# Substitutions in a minibinder against a DUF4440 protein

The target is a DUF4440 domain-containing protein from Chitinibacteraceae.

Target sequence: MTTHELKDVLKALEVALHQPERRGDAHFAGKLLHDDFVEFGSSGQAYDKARIMDYLVREEPAAPIRVWSQDYQLQVQNGQLCLLLYKSAHIGAEGSLSGHALRSSVWLQTGEGWQMIFHQGTPMAPFDVALVNESQLGVEP

Starting binder: SKMTKEEAKELIKLRRELLRLLGQPPSDEIKKEVKEIRKKAYAIFNNNPDLVELKVQFHQLFKKYE

The two are predicted to dock like this:
Amino acid sequence: MTTHELKDVLKALEVALHQPERRGDAHFAGKLLHDDFVEFGSSGQAYDKARIMDYLVREEPAAPIRVWSQDYQLQVQNGQLCLLLYKSAHIGAEGSLSGHALRSSVWLQTGEGWQMIFHQGTPMAPFDVALVNESQLGVEP
Amino acid sequence: SKMTKEEAKELIKLRRELLRLLGQPPSDEIKKEVKEIRKKAYAIFNNNPDLVELKVQFHQLFKKYE
């Protein structure tokens, strides 16, 4: 698997954890989070796996936080440990962005597959939104 | 995507028109055209709440006229 292909795999898992209906599924999220998982949230709070799972299960389904992400970069340290870097924001009702953050995740390859062992967010200034070409919109005529 | 083929074609058309208008000097006529495009685009987004990434893309284009 090339580094580019590995980035696409790990980005897809990361993006899946951004989706309210996926991150609130305890079986799905519990499989992707390593038992030693730690998060330093952009609000300055620290979470272990048990605490983050409790938070995700309790999220209100009527008004879930929607996440925009872009500028993914992968650093492969060895065949089993990867650092995934990206930028994120929360999506408002009209499509505006707020809560911009630099993000890092550490992914570990285990017998259970790829699992996230660390995540953090650092508040940042708003970034320029990456606009895609028409062919990249995923809109089929 | 759960939108209809007609809605998808309309979003593509609306985006093309917005990009064309961005290449022109600002005017009251252009602001009026952008306002009408916004109405049409958000009508589609209201019918398709899962299209959040497309909504972000369109919002960025609309901001250029604010």

Every structure and binding outcome here is a computational prediction, not a measurement.

## Lys55 to Arg, Gln57 to Ala

Grafting these substitutions onto the starting binder, our first parent, greatly loosens its predicted grip. In the parent's third helix, Lys55 hydrogen-bonds to the target backbone at Ala93, and Gln57 does so at Ala130 and Val132. Alanine cannot make side-chain hydrogen bonds, a plausible cost, but the candidate has no reliable bound structure to inspect.

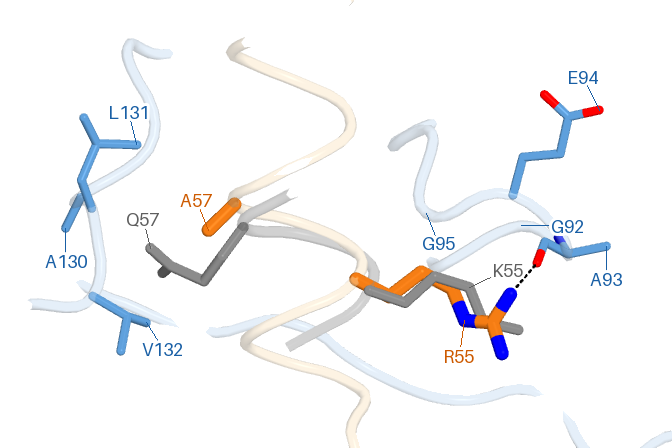
Lys55 to Arg and Gln57 to Ala with target Ala93, Ala130 and Val132 (old side chains gray, new ones orange, target blue). Only one of the repeated predictions is pictured each time, with dashes for its possible hydrogen bonds; the text follows the consensus of the predictions, so the two can differ.

## Ile12 to Leu, His59 to Arg

This candidate's predicted affinity is seemingly about the same as the parent's. Leu12, in the first helix, still rests against target Glu134 and Val139, and Arg59, in the third, against target Gly95 and Ser96. Both positions appear to tolerate some change, but the parent is kept.

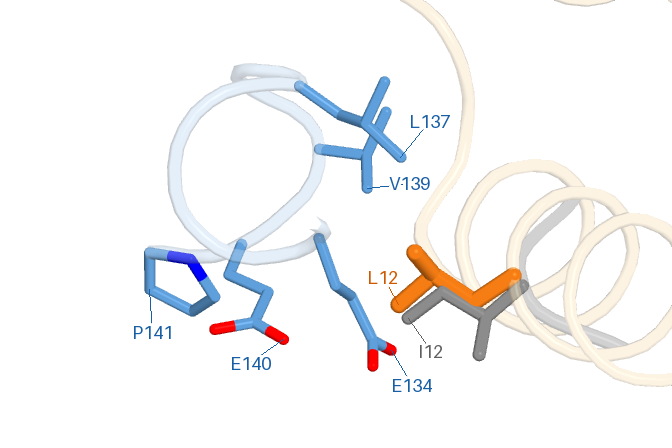
Ile12 to Leu with target Glu134 and Val139.

## Gln57 to Arg, Leu61 to Asn

Applied to the third helix, this pair yields a far looser binder in the prediction. Arg57 reaches target Trp68 and keeps the hydrogen bond to Ala130, but loses the one to Val132. Asn61 brings a polar amide against the target's hydrophobic Leu131. Either change could outweigh the packing gained elsewhere.

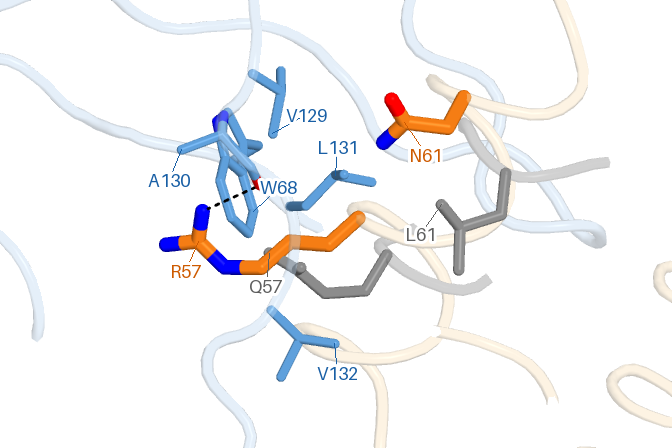
Gln57 to Arg and Leu61 to Asn with target Trp68, Ala130, Leu131 and Val132.

## Ala8 to His, Tyr42 to Lys

For these substitutions, the computed binding verdict is unfavorable. Ala8, in the first helix, fits against target Val139, whereas the bulkier histidine only grazes nearby residues, and binder Met3 and Ile12 lose Val139 too. In the second helix, Lys42 gives up tyrosine's packing and backbone hydrogen bond with target Glu94. An opposite charge does not guarantee a salt bridge.

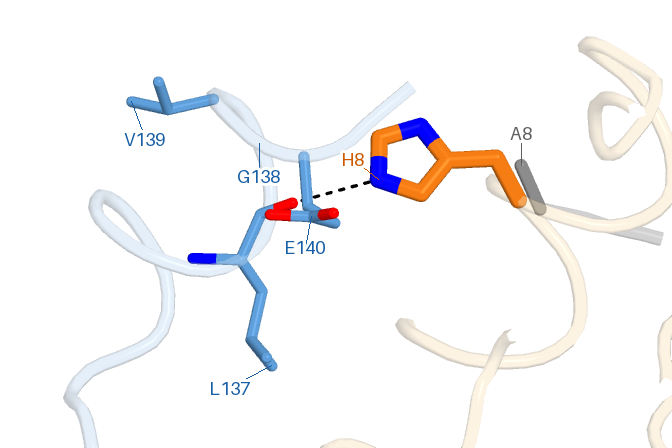
Ala8 to His with target Leu137 through Glu140.

## Arg15 to Lys, Arg16 to Leu, Gln57 to Thr

Adding these three substitutions to the parent sharply weakens its modelled grip, and no dependable complex emerges. In the parent's first helix, Arg15 hydrogen-bonds to the backbone of target Val132, and Arg16 forms a salt bridge with target Glu134. Leucine cannot keep that bridge, while the shorter Lys15 and Thr57 may miss their backbone partners.

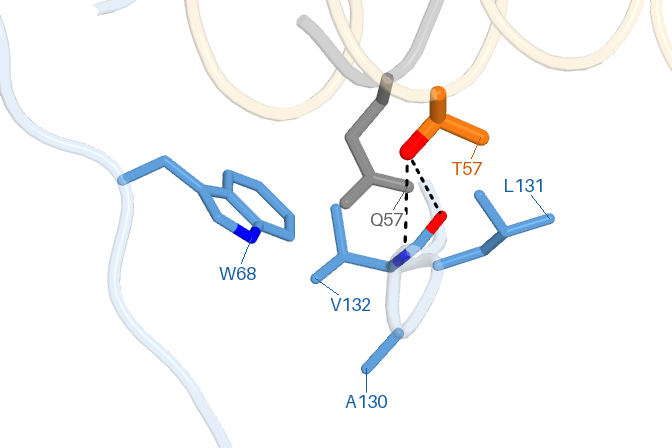
Gln57 to Thr with target Ala130, Leu131 and Val132.

## Arg15 to Gln, Tyr42 to Glu

Predicted affinity for this pair appears far lower than the parent's. The candidate's placement is uncertain, so we reason from the old contacts. Glutamine lacks arginine's reach toward target Val132, and Glu42 would put a negative charge near target Glu94.

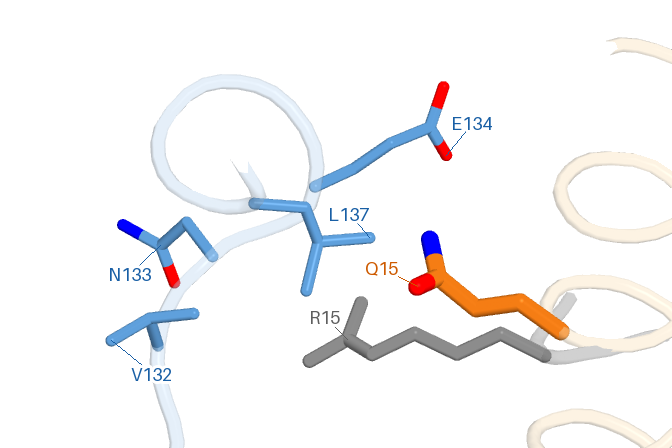
Arg15 to Gln, overlaid on the parent's pose, with target Val132 and Leu137.

## His59 to Gln, Leu61 to Tyr

These substitutions, applied together, give a much weaker predicted binder with no well-defined position on the target. The parent's His59 lies against target Gly95 and Ser96, while Leu61 just brushes target Leu131. Glutamine may pack less well, or tyrosine may crowd the interface, but the contacts do not settle the cause.

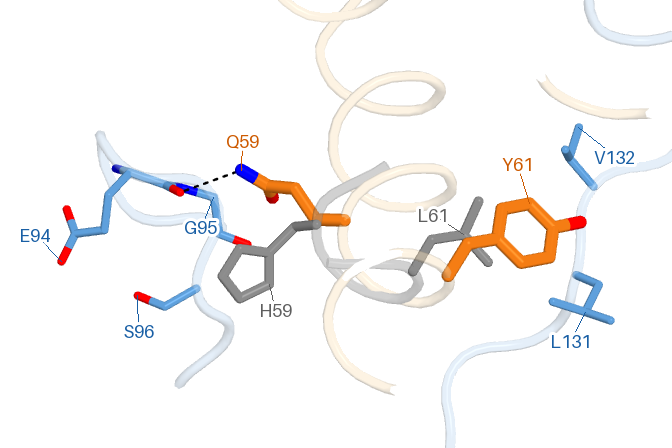
His59 to Gln and Leu61 to Tyr with target Gly95, Ser96 and Leu131.

## Lys5 to Met, Pro49 to Ala, Val52 to Lys

The predicted verdict on this trio is strongly unfavorable, and its docking is unresolved. In the parent, Lys5 in the first helix touches target Pro141, and Pro49 sits in a loop without a lasting target contact. Val52 begins the third helix against target Arg66 and Ile91, where a lysine could suffer both charge repulsion and poorer hydrophobic packing.

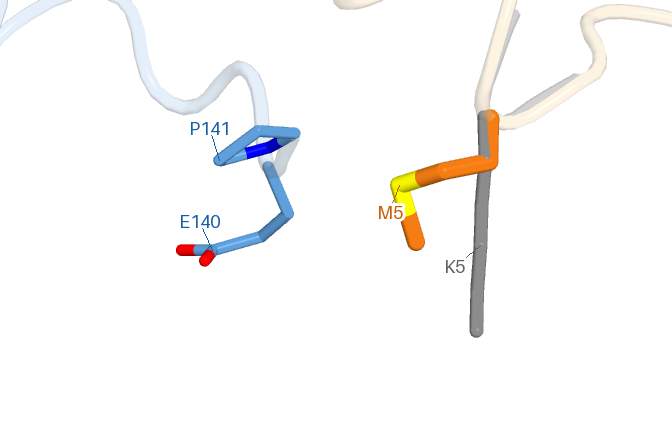
Lys5 to Met, overlaid on the parent's pose, with target Glu140 and Pro141.

## Met3 to Ile, Ile12 to Lys, Leu54 to Thr

Grafting these substitutions onto the parent improves its predicted grip. Ile3, in the opening loop, keeps target Val139 and adds Pro141. Lys12 preserves isoleucine's packing and gains a salt bridge to target Glu140. Thr54, in the third helix, still contacts target Leu137 and Val139, and now hydrogen-bonds to the Leu137 backbone.

Adding polar bonds without sacrificing packing probably helps, although no single substitution can take the credit. All three are carried into the new parent.

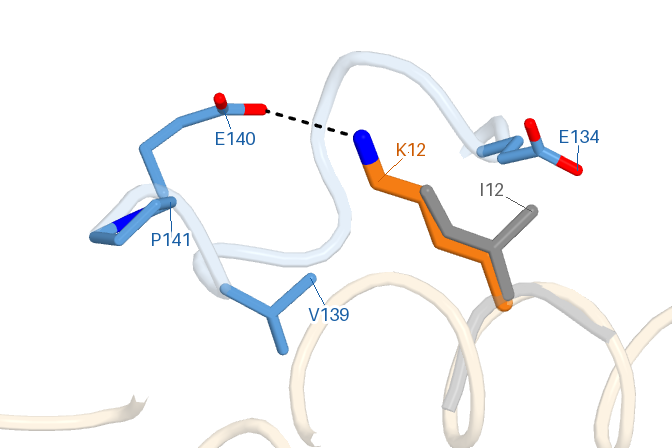
Ile12 to Lys with target Glu134, Val139 and Glu140.

## Arg15 to Gln, Tyr42 to Arg

Against the new parent, this candidate's computed affinity seems far lower, with no trustworthy bound arrangement. The hydrogen bonds to the target backbone at Val132 and Glu94 are again at stake. Position 42 has now fared poorly with either charge, which may reflect a need for tyrosine, though other substitutions always accompany its loss.

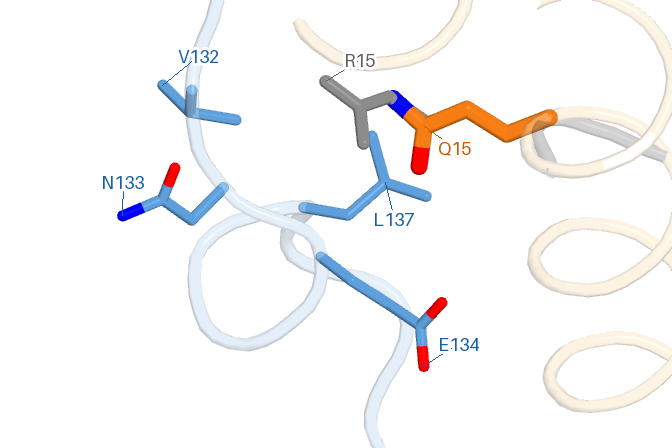
Arg15 to Gln, superimposed on the parent's pose, with target Val132 and Leu137.

## Lys12 to Gln, Gln57 to Asp, Gln60 to His

Applied to the parent, these changes yield a far looser modelled binder. Gln12 loses the salt bridge to target Glu140. The shorter, charged Asp57 holds target Val132 but lets go of Ala130, Leu131 and Leu137. His60, further along the third helix, trades target Leu131 for Leu97. The combined losses probably explain the decline.

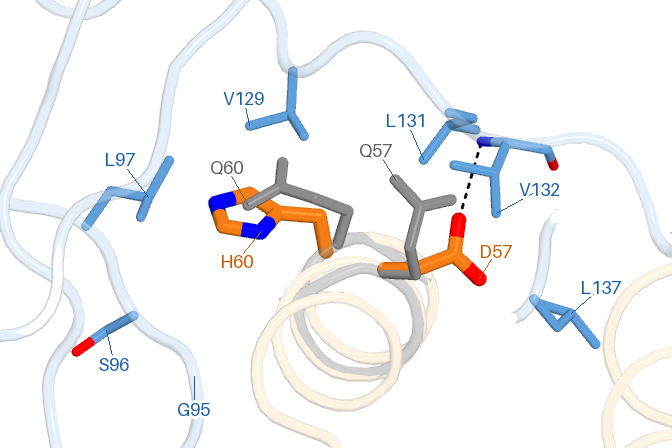
Gln57 to Asp and Gln60 to His with target Leu97, Val129, Leu131 and Val132.

## Arg38 to Ile, Leu51 to Val, Lys55 to Ile

Here the computed verdict is strongly unfavorable, and the binder cannot be placed reliably. The parent's Arg38, in the second helix, forms a salt bridge with target Glu94, while Lys55 bonds to the neighboring Ala93 backbone. An isoleucine side chain can do neither. Leu51, a loop residue that only skims target Gly138, seems a less likely cause.

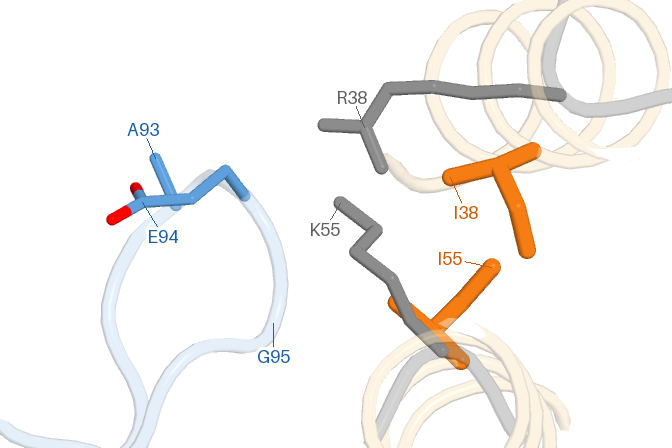
Lys55 to Ile and Arg38 to Ile with target Ala93, Glu94 and Gly95.

## Leu51 to Ala, His59 to Tyr

Introducing this pair tightens the parent's predicted grip. Tyr59 keeps target Gly95 and Ser96, and its larger ring also reaches Glu94. Ala51 settles against target Glu140, which now hydrogen-bonds with binder Val52, Glu53 and Thr54.

The smaller alanine may make room for the target's tail to shift, though its effect is not isolated. Some contacts disappear, including those of binder Ile3 and Ala8 with target Val139, and the Lys12 salt bridge. This candidate becomes the parent.

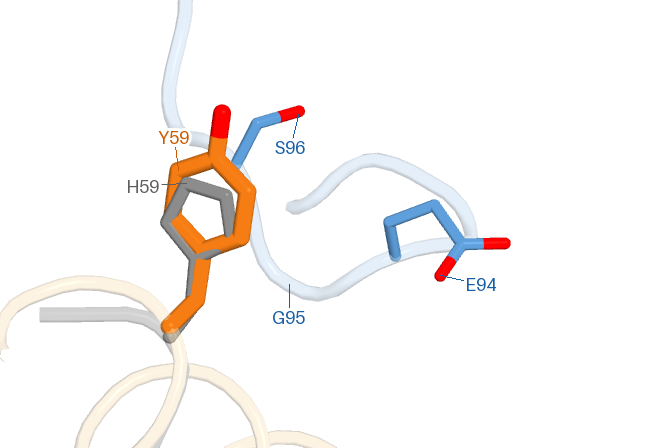
His59 to Tyr with target Glu94, Gly95 and Ser96.

## Asp50 to Ile, Lys55 to Arg, Gln57 to Asn

The expected affinity of this candidate is seemingly far below the parent's. Ile50 removes the binder loop's salt bridge to target Arg66, and Arg55 loses the hydrogen bond to target Ala93. Asn57 keeps both bonds to the target backbone but no longer reaches Leu137, so those two bonds alone appear insufficient.

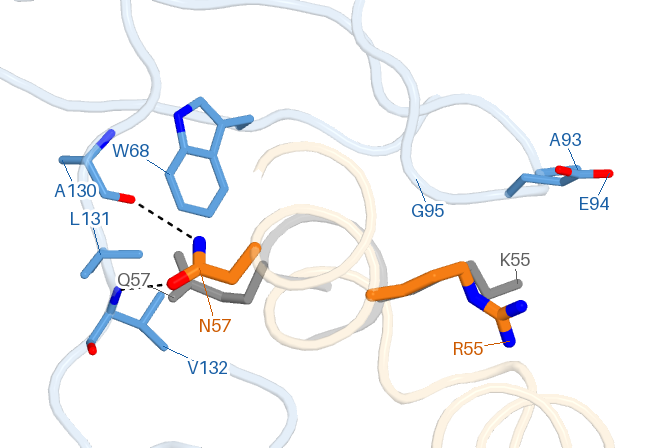
Gln57 to Asn and Lys55 to Arg with target Ala93, Ala130 and Val132.

## Ala51 to Leu, Thr54 to Tyr, Gln57 to Thr

Together, these substitutions yield a much looser predicted binder. Leu51 and Tyr54 both lose target Glu140, perhaps because they are too bulky to accommodate the tail. Thr57 still touches target Leu131 but makes neither of glutamine's hydrogen bonds.

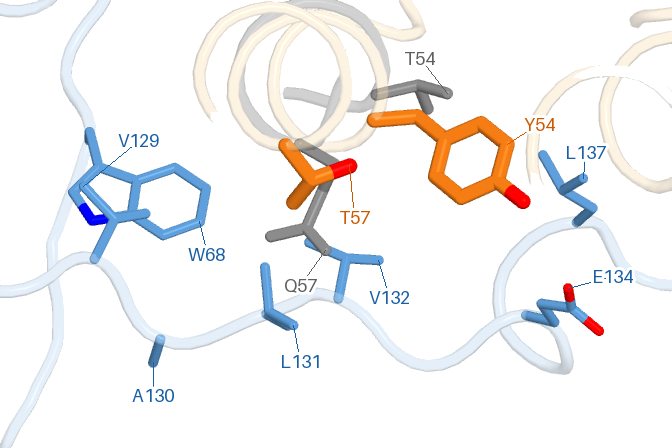
Gln57 to Thr and Thr54 to Tyr with target Ala130, Leu131, Val132 and Leu137.

## Arg15 to Gln, Ala51 to Gln, Val56 to Ser

For this combination, the modelled verdict is strongly unfavorable, and the binder docks differently. The parent's Val56, in the third helix, nestles among target Trp68, Ile91, Gly95 and Leu97, whereas the polar Ser56 finds no stable partner. Gln51 loses target Glu140, although Gln15 still bonds to target Val132. Losing the hydrophobic anchor may drive the shift.

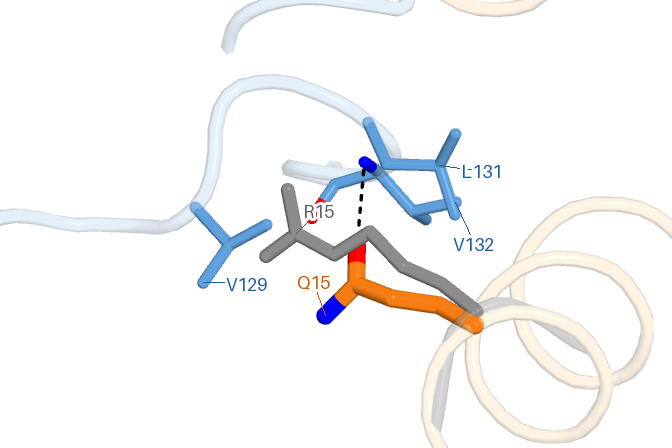
Arg15 to Gln, with the parent overlaid on the new pose, beside target Val129, Leu131 and Val132.

## What this target wants from a binder

The best design carries Met3 to Ile, Ile12 to Lys, Leu51 to Ala, Leu54 to Thr and His59 to Tyr. It is predicted to bind far better than the starting binder, through a confidently modelled interface.

Final sequence: SKITKEEAKELKKLRRELLRLLGQPPSDEIKKEVKEIRKKAYAIFNNNPDAVETKVQFYQLFKKYE

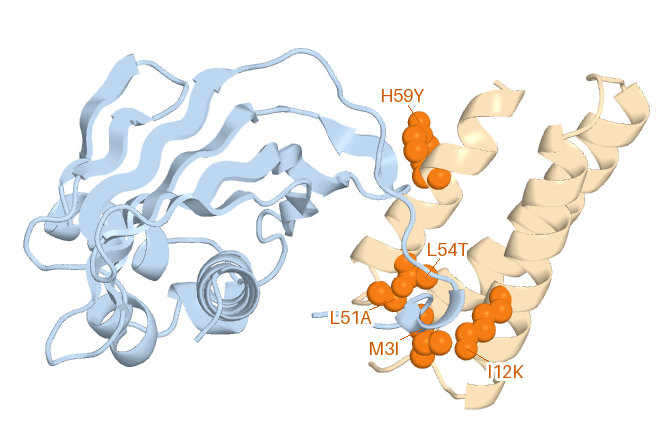
The final complex, with the target pale blue, the binder pale orange and the substituted side chains as orange spheres.

The predictions favor a third helix with hydrophobic valines at 52 and 56 against target Ile91 and its surroundings, and glutamine at 57 bonding to the target backbone at Ala130 and Val132. Every candidate that replaces Gln57 fares far worse. Binder Arg15, Tyr42 and Lys55 supply further hydrogen bonds to the target backbone, while Arg16 and Asp50 pair with target Glu134 and Arg66.

Predicted gains come with small residues at 51 and 54 beside the target's tail, the latter able to hydrogen-bond, along with isoleucine at 3, lysine at 12 and tyrosine at 59. The predictions disfavor bulk at 8 and 54, polar replacements for the two valines, and hydrophobic replacements for salt-bridging residues. Because every candidate combines substitutions, each single-position preference remains an inference.